The target is a thioredoxin family protein from the TACK group.

Target sequence: MGEYSIMIFGADPPCPRCKATERVAIEASKELGLNVKVTHISALSEEADRYDILSTPAVVINDKVVISGRVPSKEEFKNLLIKEFGIKG

Starting minibinder sequence: PSRAQWRRLRRLERDMIREWRRAARRRLRRRQGGPPSDAEVERFVNNYRENWGYMIREMADALAAQ

A model of the two together, with the target as the first chain:
């Protein structure tokens, strides 16, 4: 298991806020030394129905919606990754 | 953008907002076990509309820089 998965739900094609969220996810993961796969998924998709996505951008980690309707800061995203993936210094 | 490009973008925007409204209503209905109010649905539609507006603004700014 060498790769962590992050889903970002938003408009398709991606709007600027969705692109910003993806950049934050990549930067936060890099600072923590994580190998991540970030997937952009349409908020109109069946997958978005599964998570009841109501605001975008939305971030799903480990089947949990952790961000909805806003772009998180890099530091906030790092804390979410630490919490949800069980990362410990 | 040209007048034709603007019309195409606005049509696309209307179509996508219509689809988002349907999705939001469906999801809210499932979450609360009954039909949501129009105000509840529109709150989430406005989030999506705002995001779409940022994309349109970005495209217009890019074309103006040419």
């Amino acid at each position: 298991m060498g790769e962590y998965s992050i889903m970002i739900f938003g408009a398709d094609p991606p709007c600027p806020r969705c692109k910003a969220t993806e950049r934050v996810a990549i930067e936060a993961s890099k600072e923590l030394g994580l190998n991540v796969k970030v997937t952009h998924i349409s908020a109109l998709s069946e997958e978005a129905d599964r998570y009841d996505i109501l605001s975008t951008p939305a971030v799903v980690i480990n089947d949990k919606v952790v961000i909805s309707g806003r772009v998180p800061s890099k530091e906030e995203f790092k804390n979410l990754l630490i919490k949800e993936f069980g990362i410990k210094g | 953008p040209s007048r034709a490009q603007w019309r195409r973008l606005r049509r696309l925007e209307r179509d996508m907002i219509r689809e988002w409204r349907r999705a939001a209503r469906r999801r809210l209905r499932r979450r609360q076990g009954g039909p949501p109010s129009d105000a509840e649905v529109e709150r989430f539609v406005n989030n999506y509309r705002e995001n779409w507006g940022y994309m349109i603004r970005e495209m217009a700014d890019a074309l103006a820089a040419q």

All structures and binding effects described here are computed, not measured.

What does Trp20Lys + Asn51Gln do to the starting binder, our first parent? Trp20, on helix 1, rests against the target's Ala43, Leu44, Ile53 and Leu54. Asn51, on helix 2, touches target Cys15 and hydrogen-bonds to Arg17 and Thr56.

Prediction: The variant ranks far worse and cannot be placed reliably on the target. Putting a charge on a hydrophobic patch is a plausible cause, though either mutation could contribute.

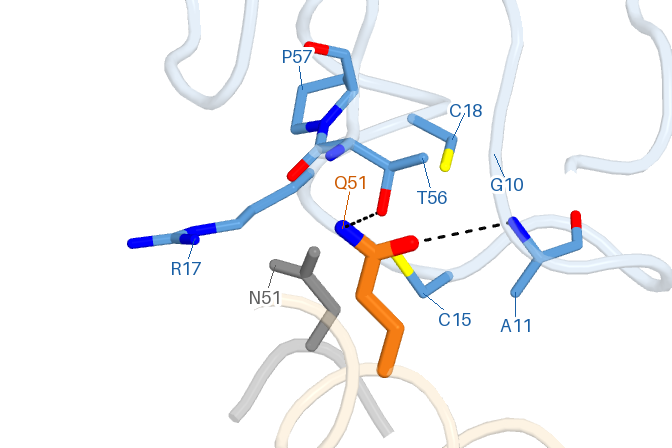
Asn51Gln, with the old side chain gray, the new one orange and target residues, including Cys15, Arg17 and Thr56, blue. The close-ups each come from a single predicted structure, whose polar contacts are dashed; only those that persist from model to model count as bonds in the text.

How does Glu19Tyr + Arg27Gln fare? On helix 1, Glu19 touches target Leu44. Arg27 forms a salt bridge with target Asp49, hydrogen-bonds to the backbone of Ala43 and Ile53, and lies against Ala48, Asp52 and Leu54.

Prediction: It underperforms badly in silico, with no dependable binding geometry. Glutamine lacks arginine's charge and reach, which may account for the loss.

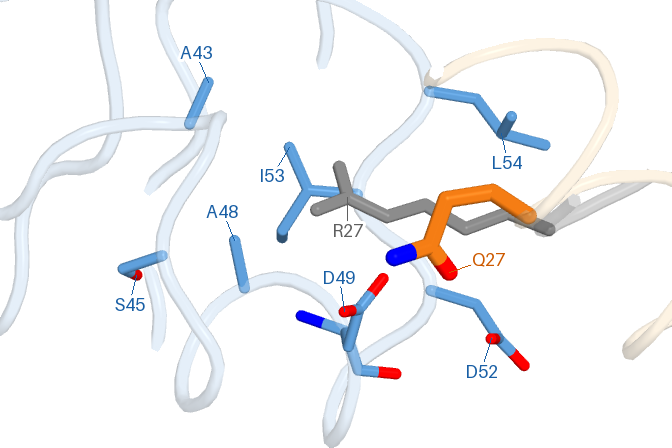
Arg27Gln overlaid on the parent's pose, near target Ala43, Asp49 and Ile53.

What about Trp20Thr + Arg27Met? This shrinks the side chain facing target Leu44 and Leu54 and removes a positive charge facing Asp49.

Prediction: The pair ranks worse, and its placement is uncertain. Methionine can mimic arginine's nonpolar stem but cannot supply its polar bonds, a likely part of the cost.

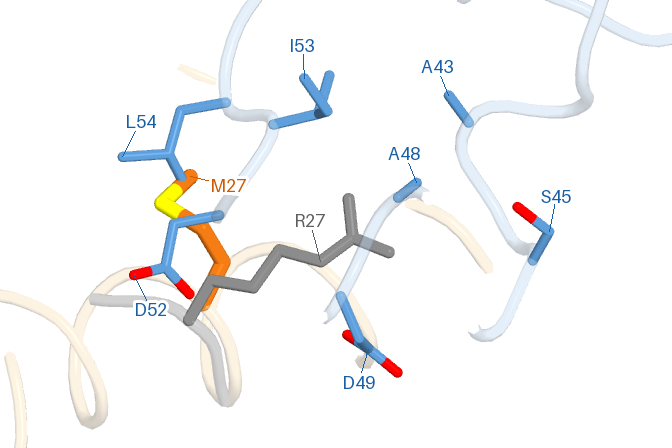
Arg27Met overlaid on the parent's pose, beside target Asp49, Asp52 and Leu54.

How does helix 1 respond to Arg27Leu + Arg30Tyr? Arg27 pairs with target Asp49, while Arg30 bonds to that residue's backbone and pairs with target Asp52.

Prediction: The variant ranks far worse, and no convincing complex emerges. Removing two positive charges probably leaves the binder poorly matched to this acidic patch.

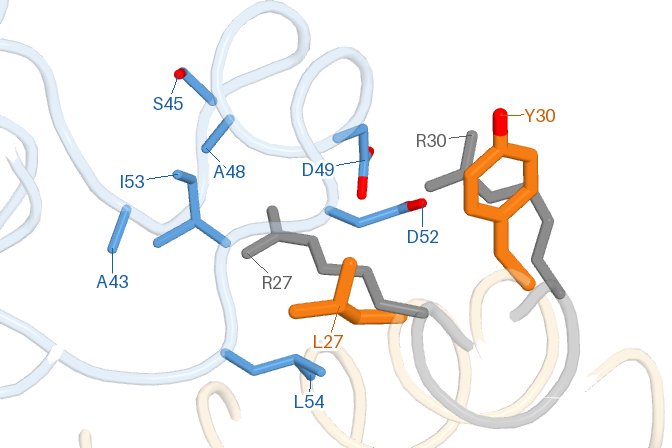
Arg27Leu + Arg30Tyr overlaid on the parent's pose, near target Asp49 and Asp52.

What happens with Trp20Thr + Asn51Gln? These mutations replace the ring against target Leu44 and Leu54 and lengthen the amide that bonds to target Arg17 and Thr56.

Prediction: It ranks about level with the parent, which stays. Thr20 touches only target Leu44, while Gln51 keeps contact with Cys15 and hydrogen bonds to Thr56. Since the first variant also carries Gln51, lysine at position 20 now looks like the problem there.

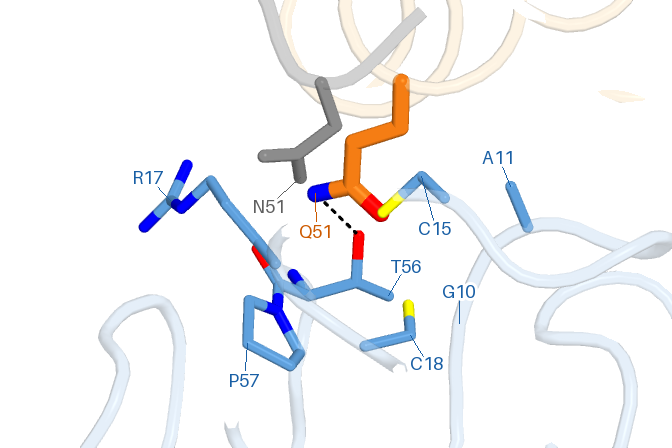
Asn51Gln among target Cys15, Arg17 and Thr56.

What does Trp20Tyr do alone? It exchanges the large ring lying against target Ala43, Leu44, Ile53 and Leu54 for a smaller one bearing a hydroxyl.

Prediction: This variant outperforms the parent in silico and takes its place. Tyr20 still meets target Ala43 and Leu44 and adds a hydrogen bond to the backbone of Leu54. Either that bond or the fit of the smaller ring could explain the gain.

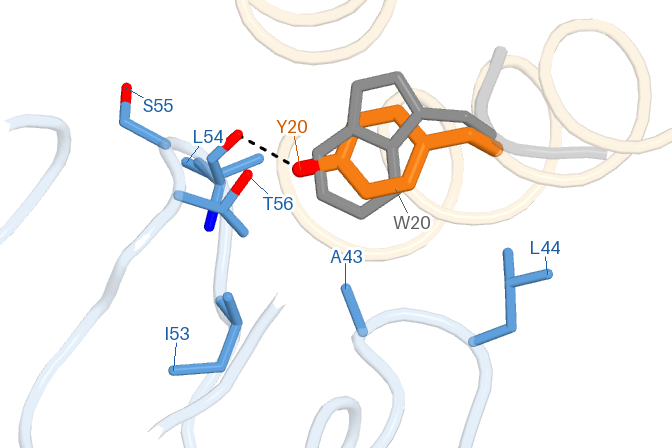
Trp20Tyr beside target Ala43, Leu44 and Leu54.

Where does Arg27Val + Glu58Leu land? Arg27 holds its network around target Asp49, and Glu58, on helix 2, touches target Pro16 and forms a salt bridge with Lys19.

Prediction: It ranks far worse, without a trustworthy docked arrangement. Neither replacement can form a salt bridge, so both helices presumably lose an attachment point.

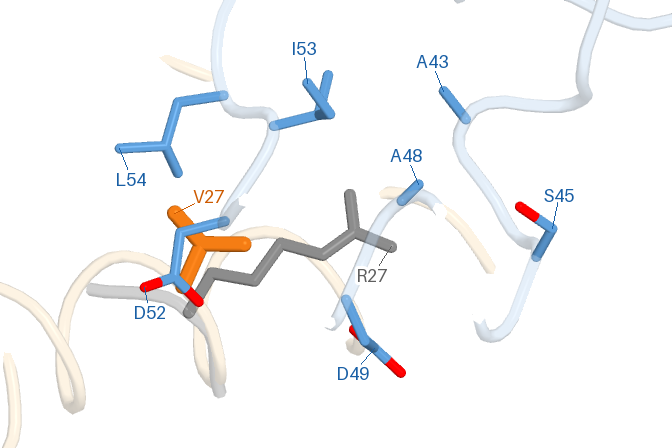
Arg27Val overlaid on the parent's pose, near target Ala43, Asp49 and Ile53.

What is the effect of Ala23Thr + Asn51Val? Ala23, on helix 1, makes no consistent target contact, whereas Asn51 hydrogen-bonds to target Arg17 and Thr56.

Prediction: The variant underperforms by a wide margin in silico. Thr23 reaches target Leu44 and Val51 still touches Cys15, but position 51 loses its hydrogen bonds. A nonpolar side chain there may leave the target's polar groups unsatisfied.

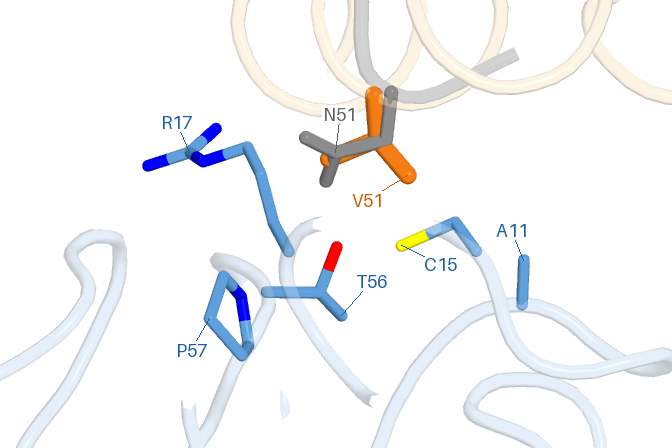
Asn51Val near target Cys15, Arg17 and Thr56.

How does helix 2 take Tyr48Ser + Asn51Glu? Tyr48 leans on target Ala11, and Asn51 links target Arg17 and Thr56.

Prediction: The ranking is essentially unchanged, and the parent is kept. Ser48 only grazes target Thr56, while Glu51 gives up the Thr56 bonds and forms a salt bridge with Arg17. The new charge pair may offset the lost contacts.

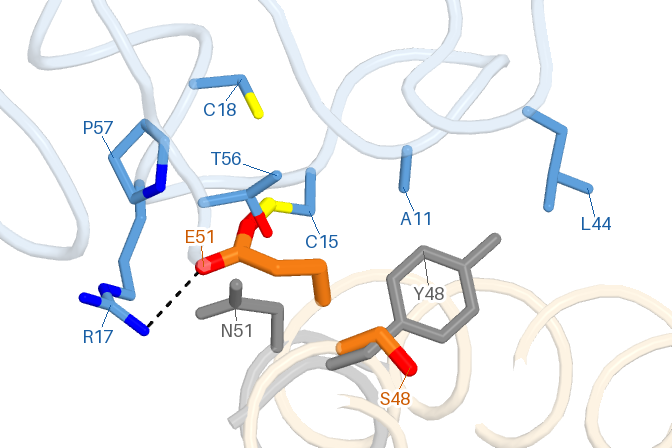
Tyr48Ser + Asn51Glu with target Ala11, Cys15, Arg17 and Thr56.

What comes of Tyr20Phe + Tyr54Glu? Tyr20 bonds to the backbone of target Leu54, and Tyr54, on helix 2, lies against target Pro16 and Arg17.

Prediction: The pair ranks far better and becomes the parent. Phe20 nestles against target Ala43, Leu44 and Leu54, so the hydroxyl appears dispensable. Glu54 keeps tyrosine's neighbors, and both it and binder Glu50 now form salt bridges with target Arg17. Better hydrophobic fit and charge matching could each contribute.

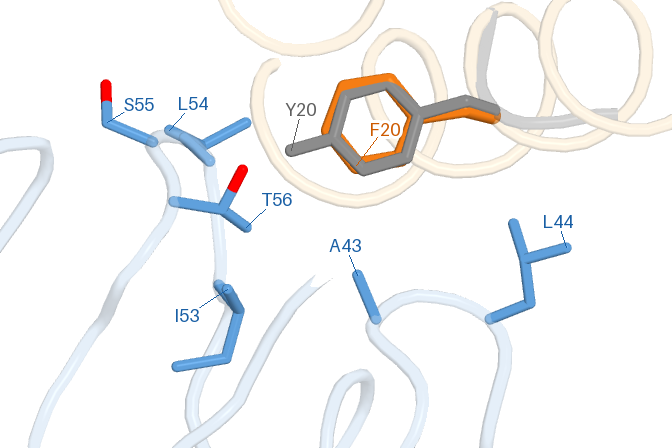
Tyr20Phe against target Ala43, Leu44 and Leu54.

What if Glu54Trp puts a ring back at that position? The glutamate touches target Pro16 and pairs with Arg17.

Prediction: This single mutation ranks far worse. Trp54 touches the same target residues, but the salt bridge to Arg17 disappears, as does the one from binder Glu50. Charge seems to matter more than bulk here.

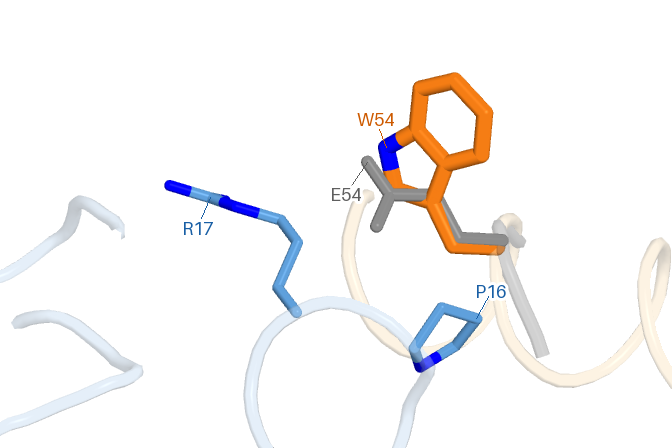
Glu54Trp beside target Pro16 and Arg17.

How does Tyr48Met + Glu58His compare? In the parent, Tyr48 contacts target Ala11, while Glu58 meets target Pro16 and pairs with Lys19.

Prediction: It underperforms heavily in silico. Met48 contacts target Thr56 instead, and His58 stays by Pro16 without the Lys19 salt bridge. Position 48 accepts serine in an earlier pairing, so the lost charge is the likelier cause, though it is not isolated.

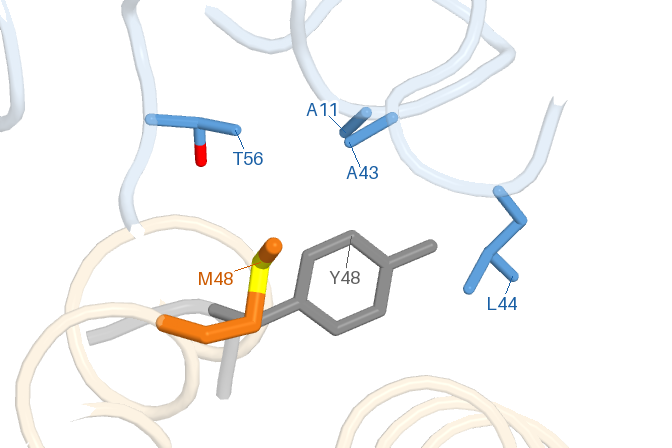
Tyr48Met among target Ala11, Ala43, Leu44 and Thr56.

What follows from Glu50Phe + Glu54Met? Both glutamates, a turn apart on helix 2, form salt bridges with target Arg17.

Prediction: The variant ranks far worse, and the binder shifts on the target. Phe50 finds no lasting contact, Met54 merely brushes target Arg17, and binder Phe20 loses target Ala43 and Leu54. The acidic pair may help position the whole binder.

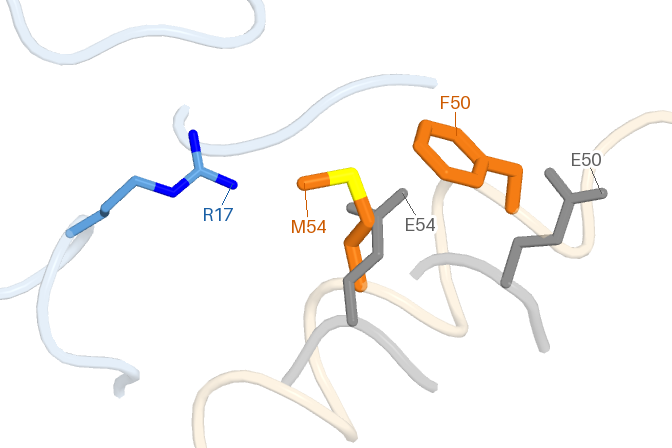
Glu50Phe + Glu54Met near target Arg17, with the parent overlaid on the new pose.

What does a charge reversal, Arg27Glu, do? The arginine pairs with target Asp49 and bonds to the backbone of Ala43 and Ile53.

Prediction: It ranks far worse, with no reliable placement. Glutamate cannot donate those hydrogen bonds and is probably repelled by target Asp49 and Asp52.

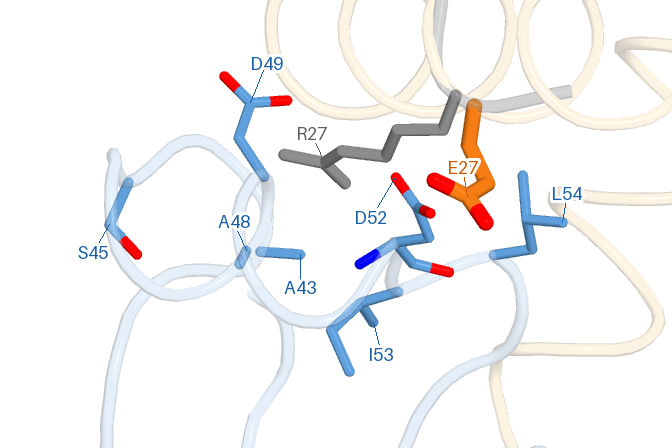
Arg27Glu overlaid on the parent's pose, facing target Asp49 and Asp52.

And the neutral Arg27Leu by itself? Besides its polar bonds, the arginine lies along target Ala48, Asp49, Asp52 and Leu54.

Prediction: Leucine also underperforms sharply in silico, leaving the binding geometry unresolved. Avoiding repulsion is evidently not enough, and the site seems to need arginine's mix of length, charge and hydrogen-bond donors.

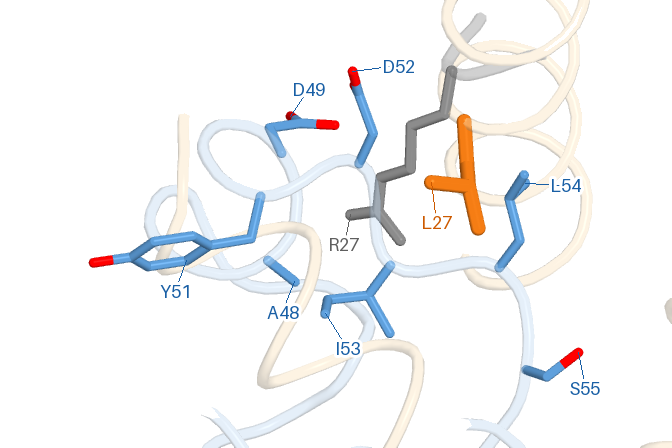
Arg27Leu overlaid on the parent's pose, near target Ala48, Asp49, Asp52 and Leu54.

How does Met16Leu + Trp52Val play out? Met16, on helix 1, touches target Leu44, and Trp52, on helix 2, touches target Ala11.

Prediction: The variant ranks better and is carried forward as the parent. Leu16 only skims target Asp12 and Leu44, and Val52 hardly reaches Ala11. These lighter contacts do not explain the gain, and neither mutation can be credited alone.

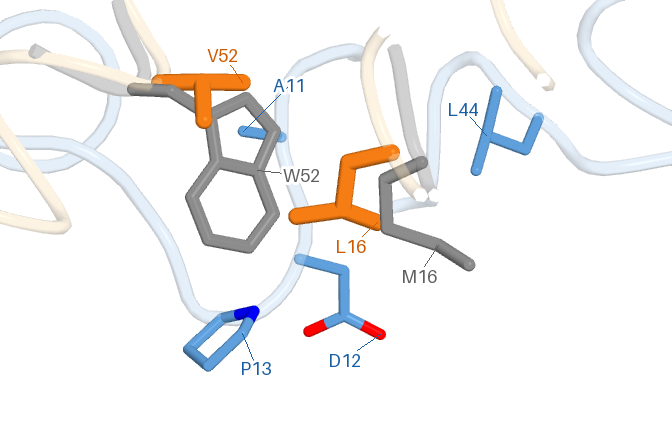
Met16Leu + Trp52Val near target Ala11, Asp12, Pro13 and Leu44.

What changes with Phe44His? This helix 2 phenylalanine sits against target Leu54.

Prediction: The two rank about equally, so Phe44 stays. His44 keeps the contact and adds hydrogen bonds to target Ser55 and the Leu54 backbone. Those bonds may only repay the cost of taking a polar ring out of water.

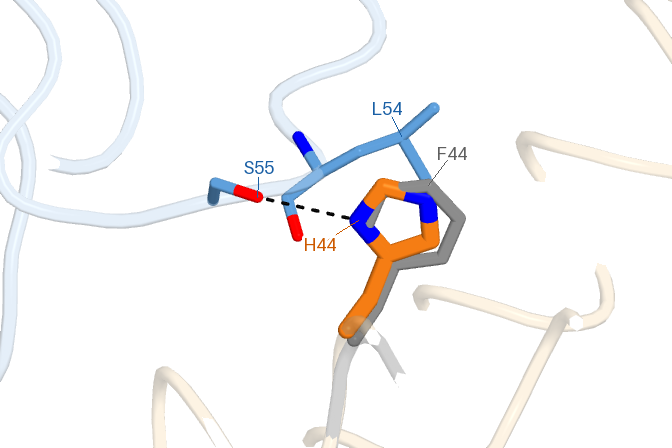
Phe44His beside target Leu54 and Ser55.

Where does Met55His + Glu58Trp rank? On helix 2, Met55 covers target Pro13 and Cys15, and Glu58 pairs with target Lys19.

Prediction: It ranks far worse than the parent. His55 retains methionine's contacts and bonds to the backbone of target Pro14, but Trp58 makes only glancing contact with Lys19. The missing salt bridge, a partly buried histidine or both may be responsible.

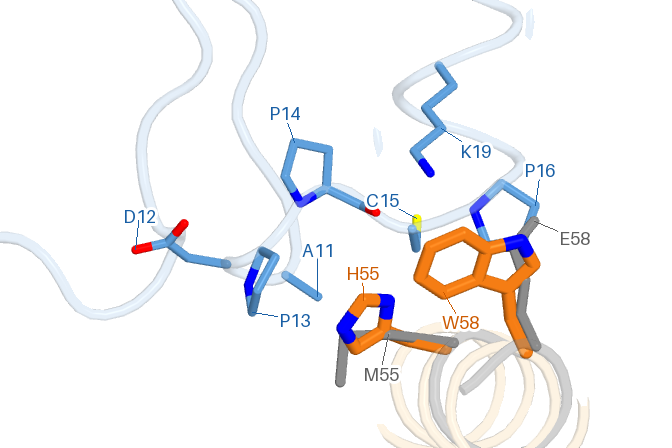
Met55His + Glu58Trp with target Pro13, Pro14, Cys15 and Lys19.

The best design overall carries Met16Leu + Trp20Phe + Trp52Val + Tyr54Glu. It ranks far better than the start, and its interface is predicted with confidence.

Final sequence: PSRAQWRRLRRLERDLIREFRRAARRRLRRRQGGPPSDAEVERFVNNYRENVGEMIREMADALAAQ

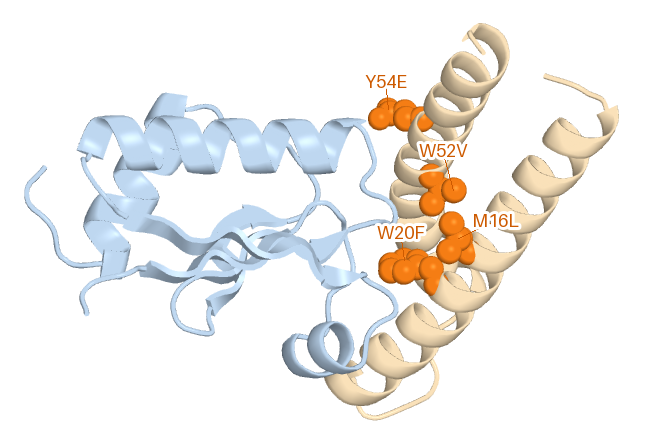
The final complex, with the target pale blue, the binder pale orange and side chains that differ from the start as orange spheres.

The predictions favor a binder that matches the target's two charged regions and covers its hydrophobic patch. On helix 1, Arg26, Arg27 and Arg30 face target Asp49 and Asp52, and every variant that replaces Arg27 ranks worse. Position 20 does best with a single aromatic ring against target Ala43, Leu44 and Leu54.

On helix 2, they favor glutamates at 50 and 54 for target Arg17 and at 58 for target Lys19, although 50 and 58 are changed only alongside other positions. Position 51 appears to suit a polar side chain, position 44 accepts phenylalanine or histidine, and Met55 provides nonpolar cover for target Pro13 and Cys15. Leucine at 16 and valine at 52 are favored as a pair. The changes to avoid are replacing Arg27, putting lysine at 20 or valine at 51, and trading helix 2's salt bridges for uncharged side chains.